User: The target is a KTSC domain-containing protein from Acidobacteriota: MPSTVIAAMHYDAASHVLTIVYRGKRGVYHYFEVPPEEYAAFRAATSKGTYLNEIFKPKGYLFERQKASASG
The starting binder is a nanobody: QVQLVESGGGLVQAGGSLRLSCTASGYTVSDNANAWYRQAPGKERELVAAITKKGKISYADSVKGRFTISRDNTKNTVSLQMDSLKPEDTAVYYCNANLYDKYTGDESDFWGQGTQVTVSS

Predicted starting complex, target first:
Amino acid sequence: MPSTVIAAMHYDAASHVLTIVYRGKRGVYHYFEVPPEEYAAFRAATSKGTYLNEIFKPKGYLFERQKASASG
Amino acid sequence: QVQLVESGGGLVQAGGSLRLSCTASGYTVSDNANAWYRQAPGKERELVAAITKKGKISYADSVKGRFTISRDNTKNTVSLQMDSLKPEDTAVYYCNANLYDKYTGDESDFWGQGTQVTVSS
């Protein structure tokens, strides 16, 4: 897979859940206990792919991959 | 290939104890995050306990003080000691792993088949 591309991001400020919709077959991920300032920095990053891989993922937020209705 | 196999479920009287065990293969438990979830009939699956790679432990409020998550790198297992069990703890309990591959950037979650815990009054 060449670079992973984020299709969409949605942040729920009340629950501190960041939802990332990845392009391709990776699907939808919920990241828990994400502070609002993390989302703001992520949203403002010049390269969201670089931020994702070099800053966000290494921070190790607990995540859950959302099951699609037909996921195996 | 990653596999998670739960054991230790069963029928127990209220106030009793059970110890669930999750045997992992295809990864090292101390190098990754692990969690226990449960799902009661008619309810959504809920996080019960988690332990991160660095050893940070968290519990659902409903189980704090009664449940203890631990891991054993020698046996490559993650365990949930459940004390002072209540009928509302009745559920299927699932072992979960959050794996991050720093070389590919891949984040994967893996689940066991589940083990039934039934707490009778």
């Amino acid at each position: 897979m060449p670079s992973t591309v984020i299709a969409a991001m949605h942040y729920d400020a009340a629950s501190h859940v960041l939802t990332i919709v990845y392009r391709g077959k990776r699907g939808v991920y919920h990241y828990f206990e994400v502070p609002p300032e993390e989302y703001a920095a992520f949203r403002a990053a010049t390269s969201k792919g670089t931020y994702l891989n070099e800053i966000f993922k290494p921070k190790g937020y607990l995540f859950e991959r959302q099951k699609a209705s037909a996921s195996g | 290939q990653v596999q998670l196999v739960e054991s230790g479920g069963g029928l127990v009287q209220a106030g009793g104890s059970l110890r669930l065990s999750c045997t992992a293969s295809g990864y090292t438990v101390s190098d990754n995050a692990n969690a226990w979830y449960r799902q009661a009939p008619g309810k959504e699956r809920e996080l019960v306990a988690a332990i991160t790679k660095k050893g940070k432990i968290s519990y659902a409020d409903s189980v704090k003080g009664r449940f203890t998550i631990s891991r054993d790198n020698t046996k490559n297992t993650v365990s949930l000691q459940m004390d002072s069990l209540k009928p509302e703890d009745t559920a299927v309990y699932y072992c979960n792993a959050n794996l991050y591959d720093k070389y590919t950037g891949d984040e994967s979650d893996f689940w066991g088949q589940g083990t039934q815990v039934t707490v009778s009054s």
Where is the site?

Expert: It spans the target's helical N53, E54, K57, P58 and K59, strand residues Y22, Y29, Y31, F63, E64 and R65, and loop residues R26, E33, G60, Y61 and L62. Numbering is sequential along each chain, without antibody conventions. Every structure and binding effect here is computed, not measured. The starting nanobody, our first baseline, has no reliable pose.

User: What's the binding verdict on Y to F at position 100, in the binder's CDR3?

Expert: Indifferent: no real change is predicted. Neither version has a dependable pose, so the baseline stays.

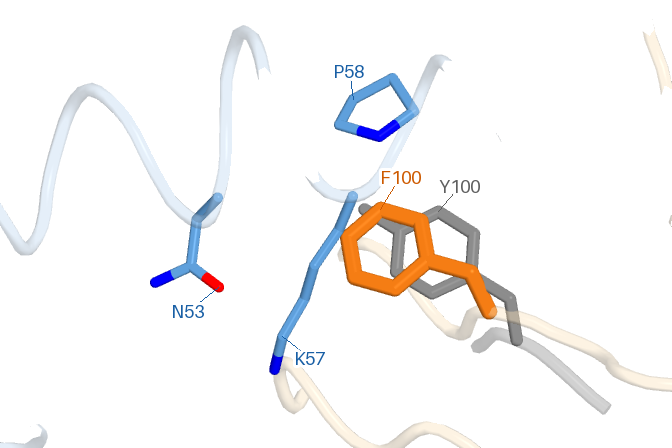
Y to F at position 100 with target N53, K57 and P58, showing the old side chain in gray, the new in orange and the target's residues in blue. The close-ups each come from a single predicted structure, whose polar contacts are dashed; some don't hold up in repeat predictions, and the text doesn't count them.

User: Does N to L at position 98, also in CDR3, leave binding unchanged?

Expert: No, predicted binding goes down. Leucine removes a polar amide, but without a credible pose, contacts cannot explain the loss.

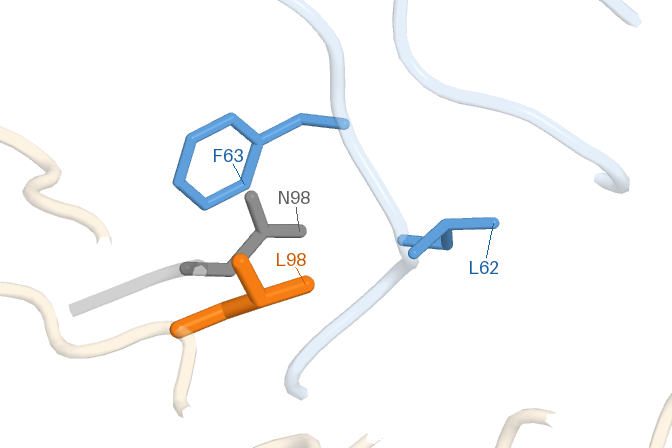
N to L at position 98, with target L62 and F63.

User: Is this binder improved by S to D at position 108, in CDR3?

Expert: It appears so in the predictions, and this becomes the baseline. A pose emerges, with D108 grazing target F63 and R65. Negative charge plausibly suits this arginine-bearing region.

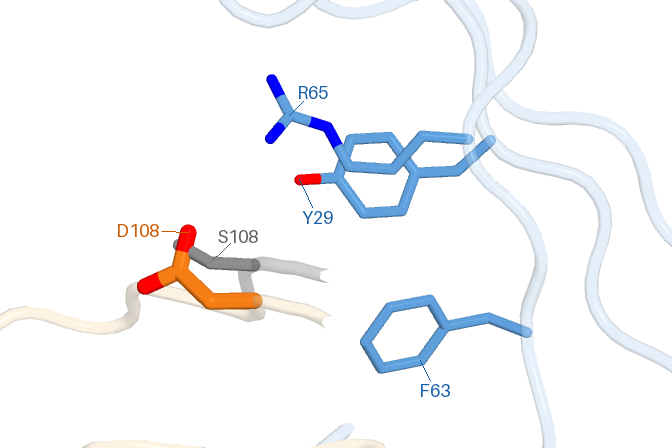
S to D at position 108, with target Y29, F63 and R65.

User: CDR3's G105 makes backbone hydrogen bonds with target R26 and K57. Is G to K at position 105 stronger or weaker than the baseline?

Expert: Stronger, as modelled, so it is kept. K105 retains the K57 bond and rests against target N53, perhaps adding surface glycine cannot. Target R26 trades a salt bridge with binder D106 for one with D108 and gains a backbone bond with E107. Binder A33 and K53 lose their contacts with target L62 and P58, respectively.

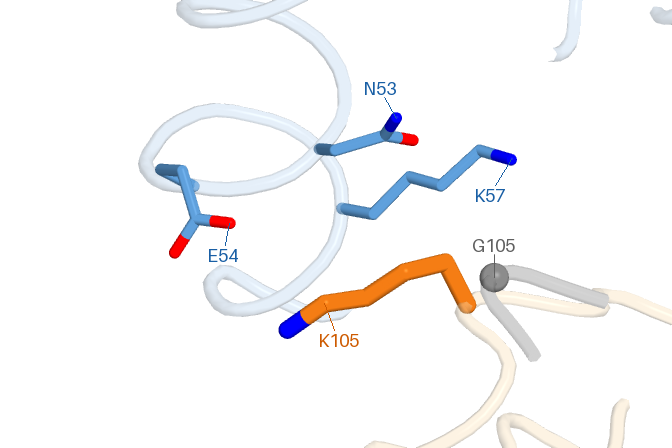
G to K at position 105, with target N53, E54 and K57.

User: CDR3's D109 only brushes target F63 and R65. True or false: with D to Y at position 109, the binder no longer matches the baseline.

Expert: True, it is predicted to bind far less well, and the pose becomes unreliable. A bulky, neutral ring may suit the neighbourhood of R65 poorly.

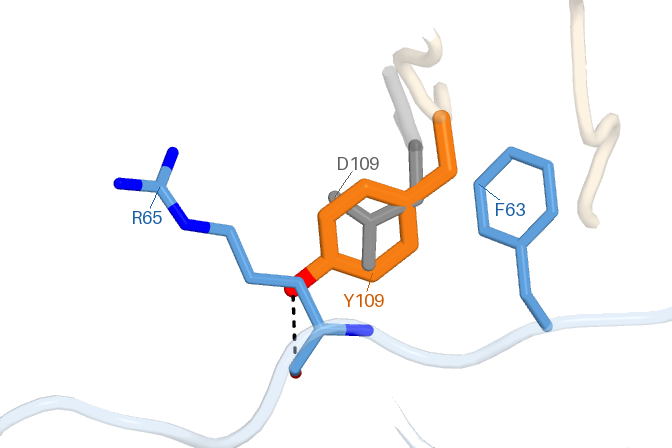
D to Y at position 109, with target F63 and R65.

User: CDR3's E107 has backbone bonds with target R26 and Y29, hydrogen bonds to Y31, and lies against Y31, K57 and F63. State how E to P at position 107, with D to F at position 109, alters the interaction.

Expert: The predicted interaction is greatly diminished, with no trustworthy pose. Proline lacks a backbone NH, and position 109 again receives a ring; either could be responsible.

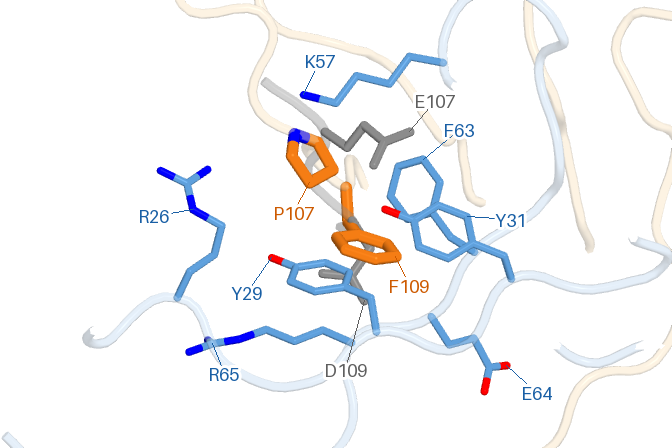
E to P at position 107 and D to F at position 109, with target R26, Y29, Y31, K57, F63, E64 and R65.

User: CDR2's K54 has no steady contact, while Y100 now sits against target K57 and P58. What's the verdict on K to M at position 54 with Y to F at position 100?

Expert: Favorable: stronger predicted binding, and both are kept. M54 leans on target K59, and F100 retains the ring's contacts. Binder A33 and K53 regain theirs, and D109 forms a salt bridge with target R65. Removing a positive charge near K59 may help, though this mutant cannot divide the credit.

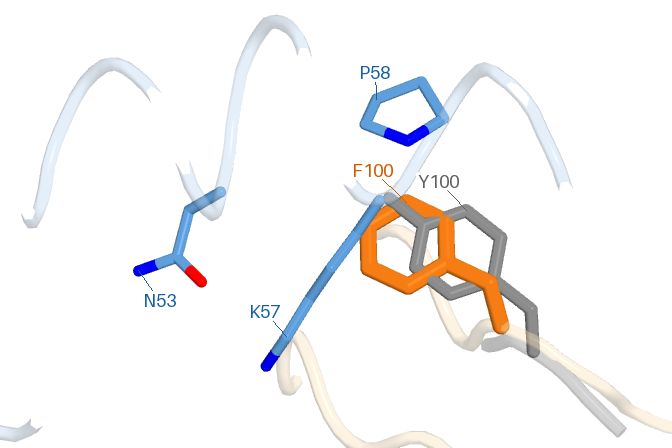
Y to F at position 100, with target N53, K57 and P58.

User: E107 still has its hydrogen bonds and packing. Does E to L at position 107 leave binding unchanged?

Expert: No, computed binding falls. Leucine nestles against target Y29, Y31, K57 and F63 but loses the hydrogen bonds. Among other shifts, binder D108 loses its bridge to target R26. Packing apparently cannot replace glutamate's polar contacts.

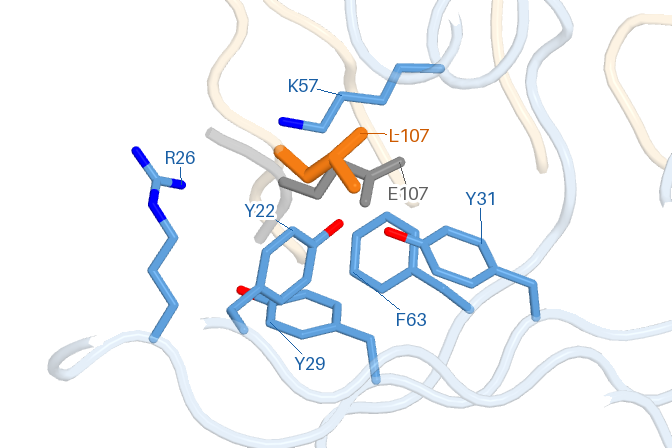
E to L at position 107, with target Y22, R26, Y29, Y31, K57 and F63.

User: D109 packs against target R65 and pairs with its charge. Is the binder improved by D to N at position 109?

Expert: It appears not; predicted binding worsens. N109 bonds to the backbone of target F63 and R65 and touches F63, but the salt bridge is gone. Since the two side chains are similar in size, charge probably matters.

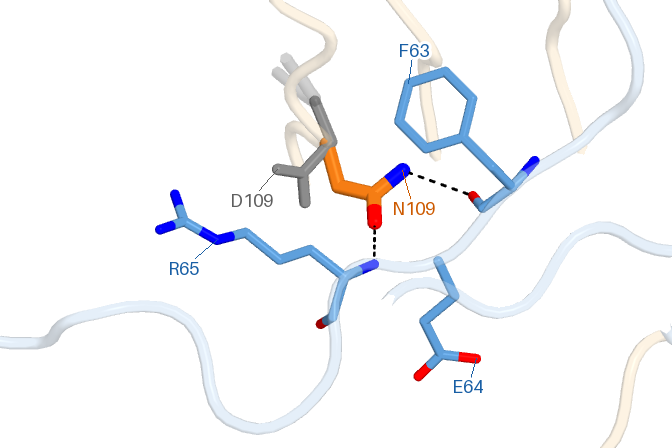
D to N at position 109, with target F63, E64 and R65.

User: Back to E107, bonded to target R26, Y29 and Y31: is E to I at position 107 stronger or weaker?

Expert: Weaker, by prediction. Isoleucine keeps the R26 backbone bond and contacts target Y29, K57 and F63, but both tyrosine bonds vanish, as does binder D108's bridge to R26. Like leucine, it suggests hydrophobicity is not enough here.

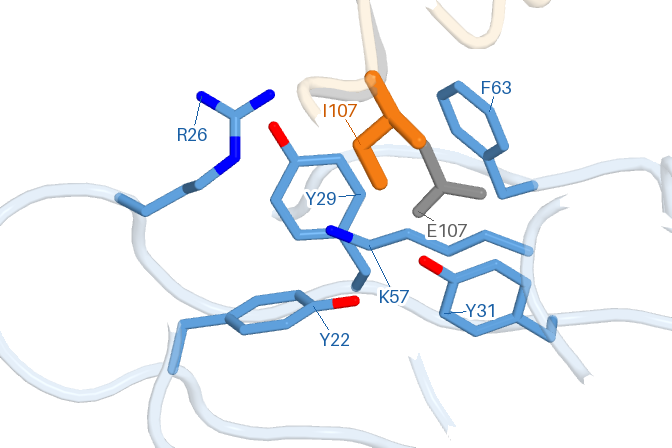
E to I at position 107, with target Y22, R26, Y29, Y31, K57 and F63.

User: K105 touches target N53 and K57 and now forms a salt bridge with E54; D108 bridges to target R26 and R65. True or false: K to N at position 105 with D to T at position 108 falls behind the baseline.

Expert: False; it is expected to bind about as well, and the baseline stands. N105 keeps the N53 and K57 contacts, while T108 just grazes target F63. The salt bridges go, along with binder E107's bond to target R26, but binder D106 pairs with R26, possibly compensating.

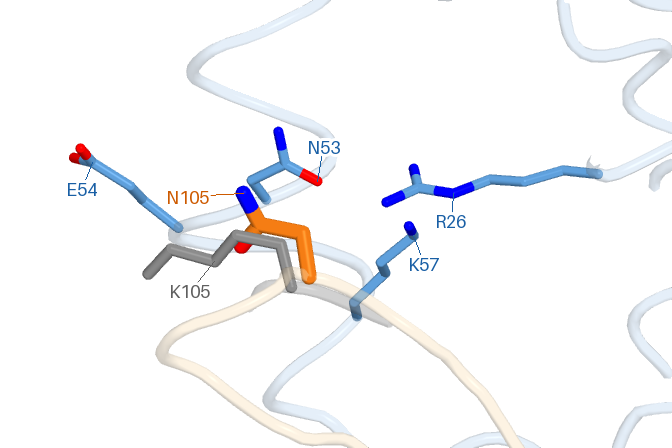
K to N at position 105, with target R26, N53, E54 and K57.

User: F100 rests on target K57 and P58. State how reverting F to Y at position 100 alters the interaction.

Expert: The modelled interaction is diminished, although tyrosine keeps that packing and adds a bond to the backbone of target N53. Target R26 switches from binder D108 to D106, so the hydroxyl may nudge the loop. Phenylalanine is thus favored in this background.

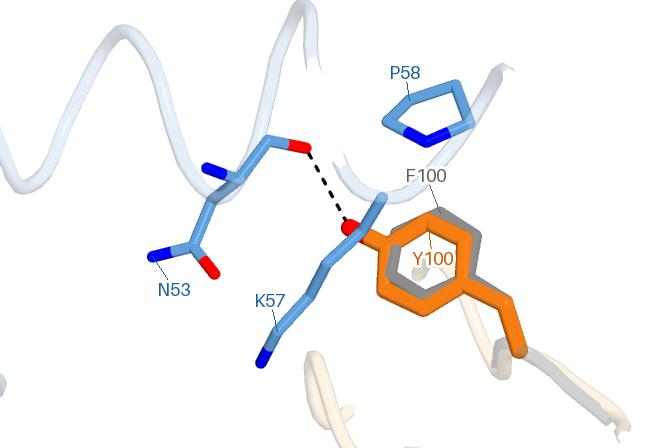
F to Y at position 100, with target N53, K57 and P58.

User: CDR1's A33 touches target L62. What's the verdict on A to T at position 33?

Expert: Favorable: predicted binding strengthens, giving a new baseline. Threonine keeps the L62 contact and hydrogen bonds to the backbone of target G60. That bond probably helps, even though binder D109 loses its bridge to target R65.

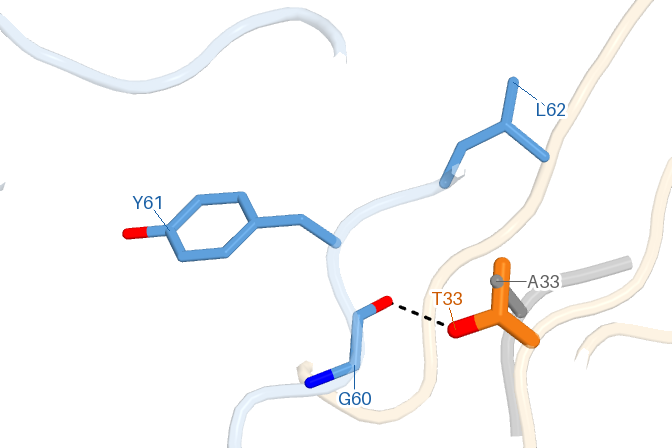
A to T at position 33, with target G60, Y61 and L62.

User: CDR2's K56 forms a salt bridge with target E33; N98 lies against target F63 and bonds to its backbone. Does K to R at position 56 with N to F at position 98 leave binding unchanged?

Expert: No, predicted binding drops sharply and the pose becomes uncertain. Phenylalanine's ring cannot make the amide's bond, a plausible cause, but R56 may share the blame.

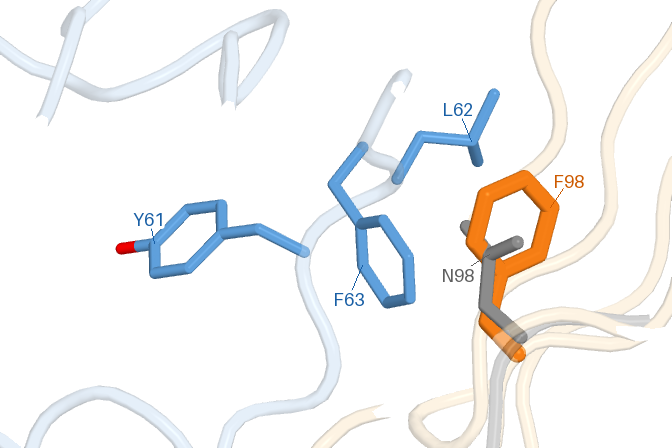
N to F at position 98, with target Y61, L62 and F63.

User: Is the binder improved by N to S at position 98 alone, at that same F63 contact?

Expert: It appears not; computed binding is much worse, with no dependable pose. Serine is polar but may be too short to reach the target backbone.

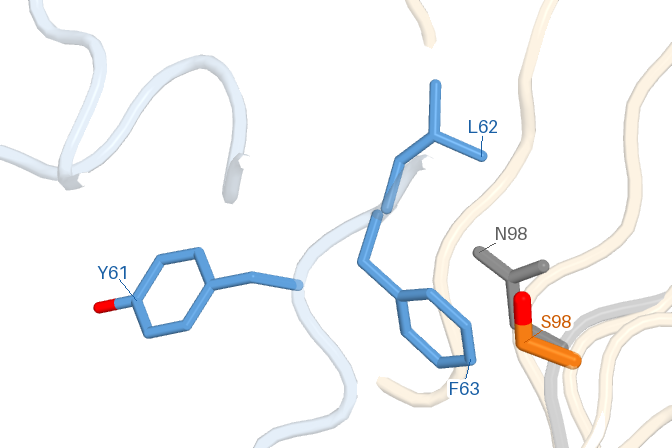
N to S at position 98, laid onto the earlier design's pose, with target Y61, L62 and F63.

User: CDR2's T52 only skims target G60 and L62. Is T to D at position 52 stronger or weaker?

Expert: Far weaker, as predicted, and no reliable pose remains. A carboxylate may be costly to bury beside a leucine and backbone carbonyls.

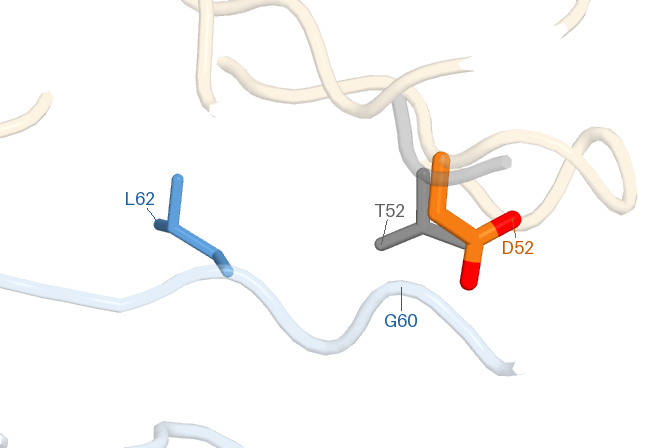
T to D at position 52, laid onto the earlier design's pose, with target G60 and L62.

User: N98 still holds target F63. True or false: with N to Q at position 98, the binder falls behind the baseline.

Expert: False; it is predicted to bind about equally, so N98 stays. Glutamine preserves the backbone bond and packing, and binder D109 also settles against F63. Given the leucine and serine results, an amide seems to be the key.

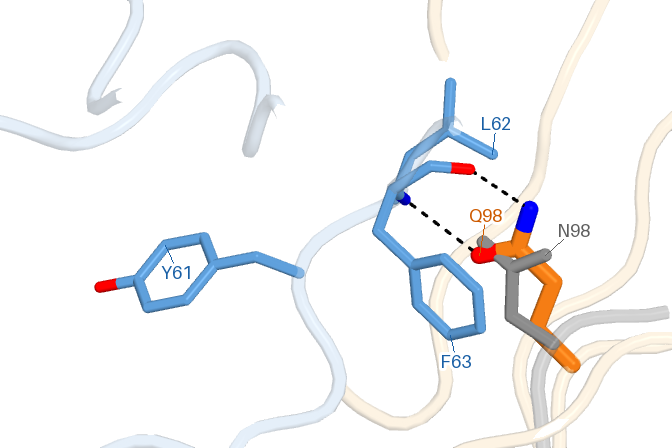
N to Q at position 98, with target Y61, L62 and F63.

User: T33 bonds to target G60 and touches L62. State how T to S at position 33 alters the interaction.

Expert: It leaves the predicted interaction essentially unaltered, so T33 stays. Serine keeps the G60 bond without the L62 packing, while binder K56 gains packing with target E33. The hydroxyl seems to matter more than the methyl.

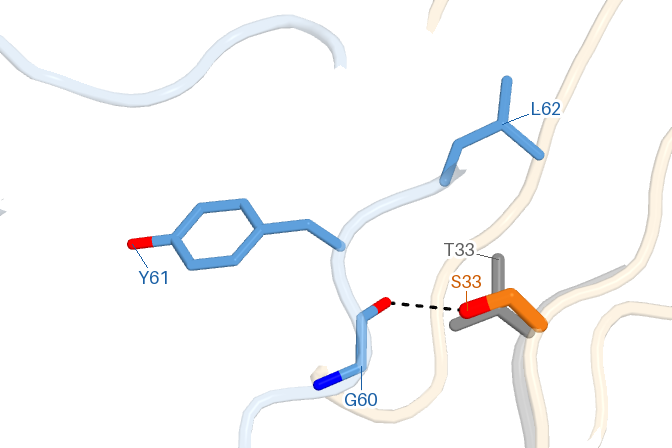
T to S at position 33, with target G60, Y61 and L62.

User: CDR1's N34 has no steady contact, and CDR2's S58 hydrogen bonds to target E33. What's the verdict on N to H at position 34 with S to T at position 58?

Expert: Favorable: stronger predicted binding, and both are kept. H34 has no steady contact either, T58 merely brushes E33, and binder K53 gains packing against target G60. These contacts do not clearly explain the gain, and neither mutation is isolated.

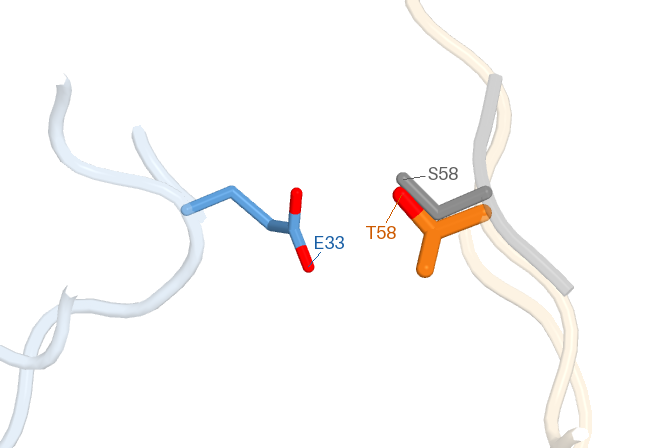
S to T at position 58, with target E33.

User: Which design is best overall?

Expert: That last mutant, carrying T33, H34, M54, T58, F100, K105 and D108. It has a confidently modelled interface and far better predicted binding than the start.
Its sequence is: QVQLVESGGGLVQAGGSLRLSCTASGYTVSDNTHAWYRQAPGKERELVAAITKMGKITYADSVKGRFTISRDNTKNTVSLQMDSLKPEDTAVYYCNANLFDKYTKDEDDFWGQGTQVTVSS

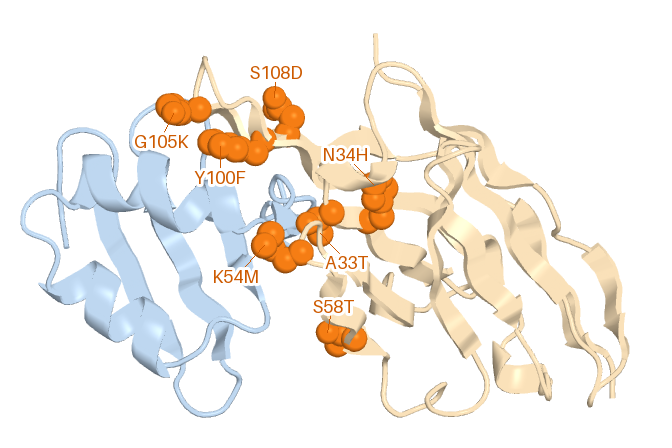
The final complex, with the target pale blue, the binder pale orange and side chains that differ from the start as orange spheres.

User: What does this target want from a binder?

Expert: The predictions favor hydrogen bonds to its exposed backbone: an amide, N or Q, at binder position 98 for target F63, and a small hydroxyl, T or S, at 33 for target G60. They favor glutamate at 107 among the target's tyrosines, phenylalanine at 100 against target K57 and P58, and aspartate at 109 near target F63 and R65. K105 and D108 pair with target E54 and R26, though swapping them together for N and T is tolerated.

In the final model, binder K53 also holds target P58 through G60, binder K56 pairs with target E33, and framework Y37 and L47 meet target E64 and L62, respectively. None of these four is tested alone.

The predictions disfavor hydrophobic replacements at 98 and 107, serine at 98, tyrosine or asparagine at 109, and aspartate at 52, where even a light contact appears to leave little freedom.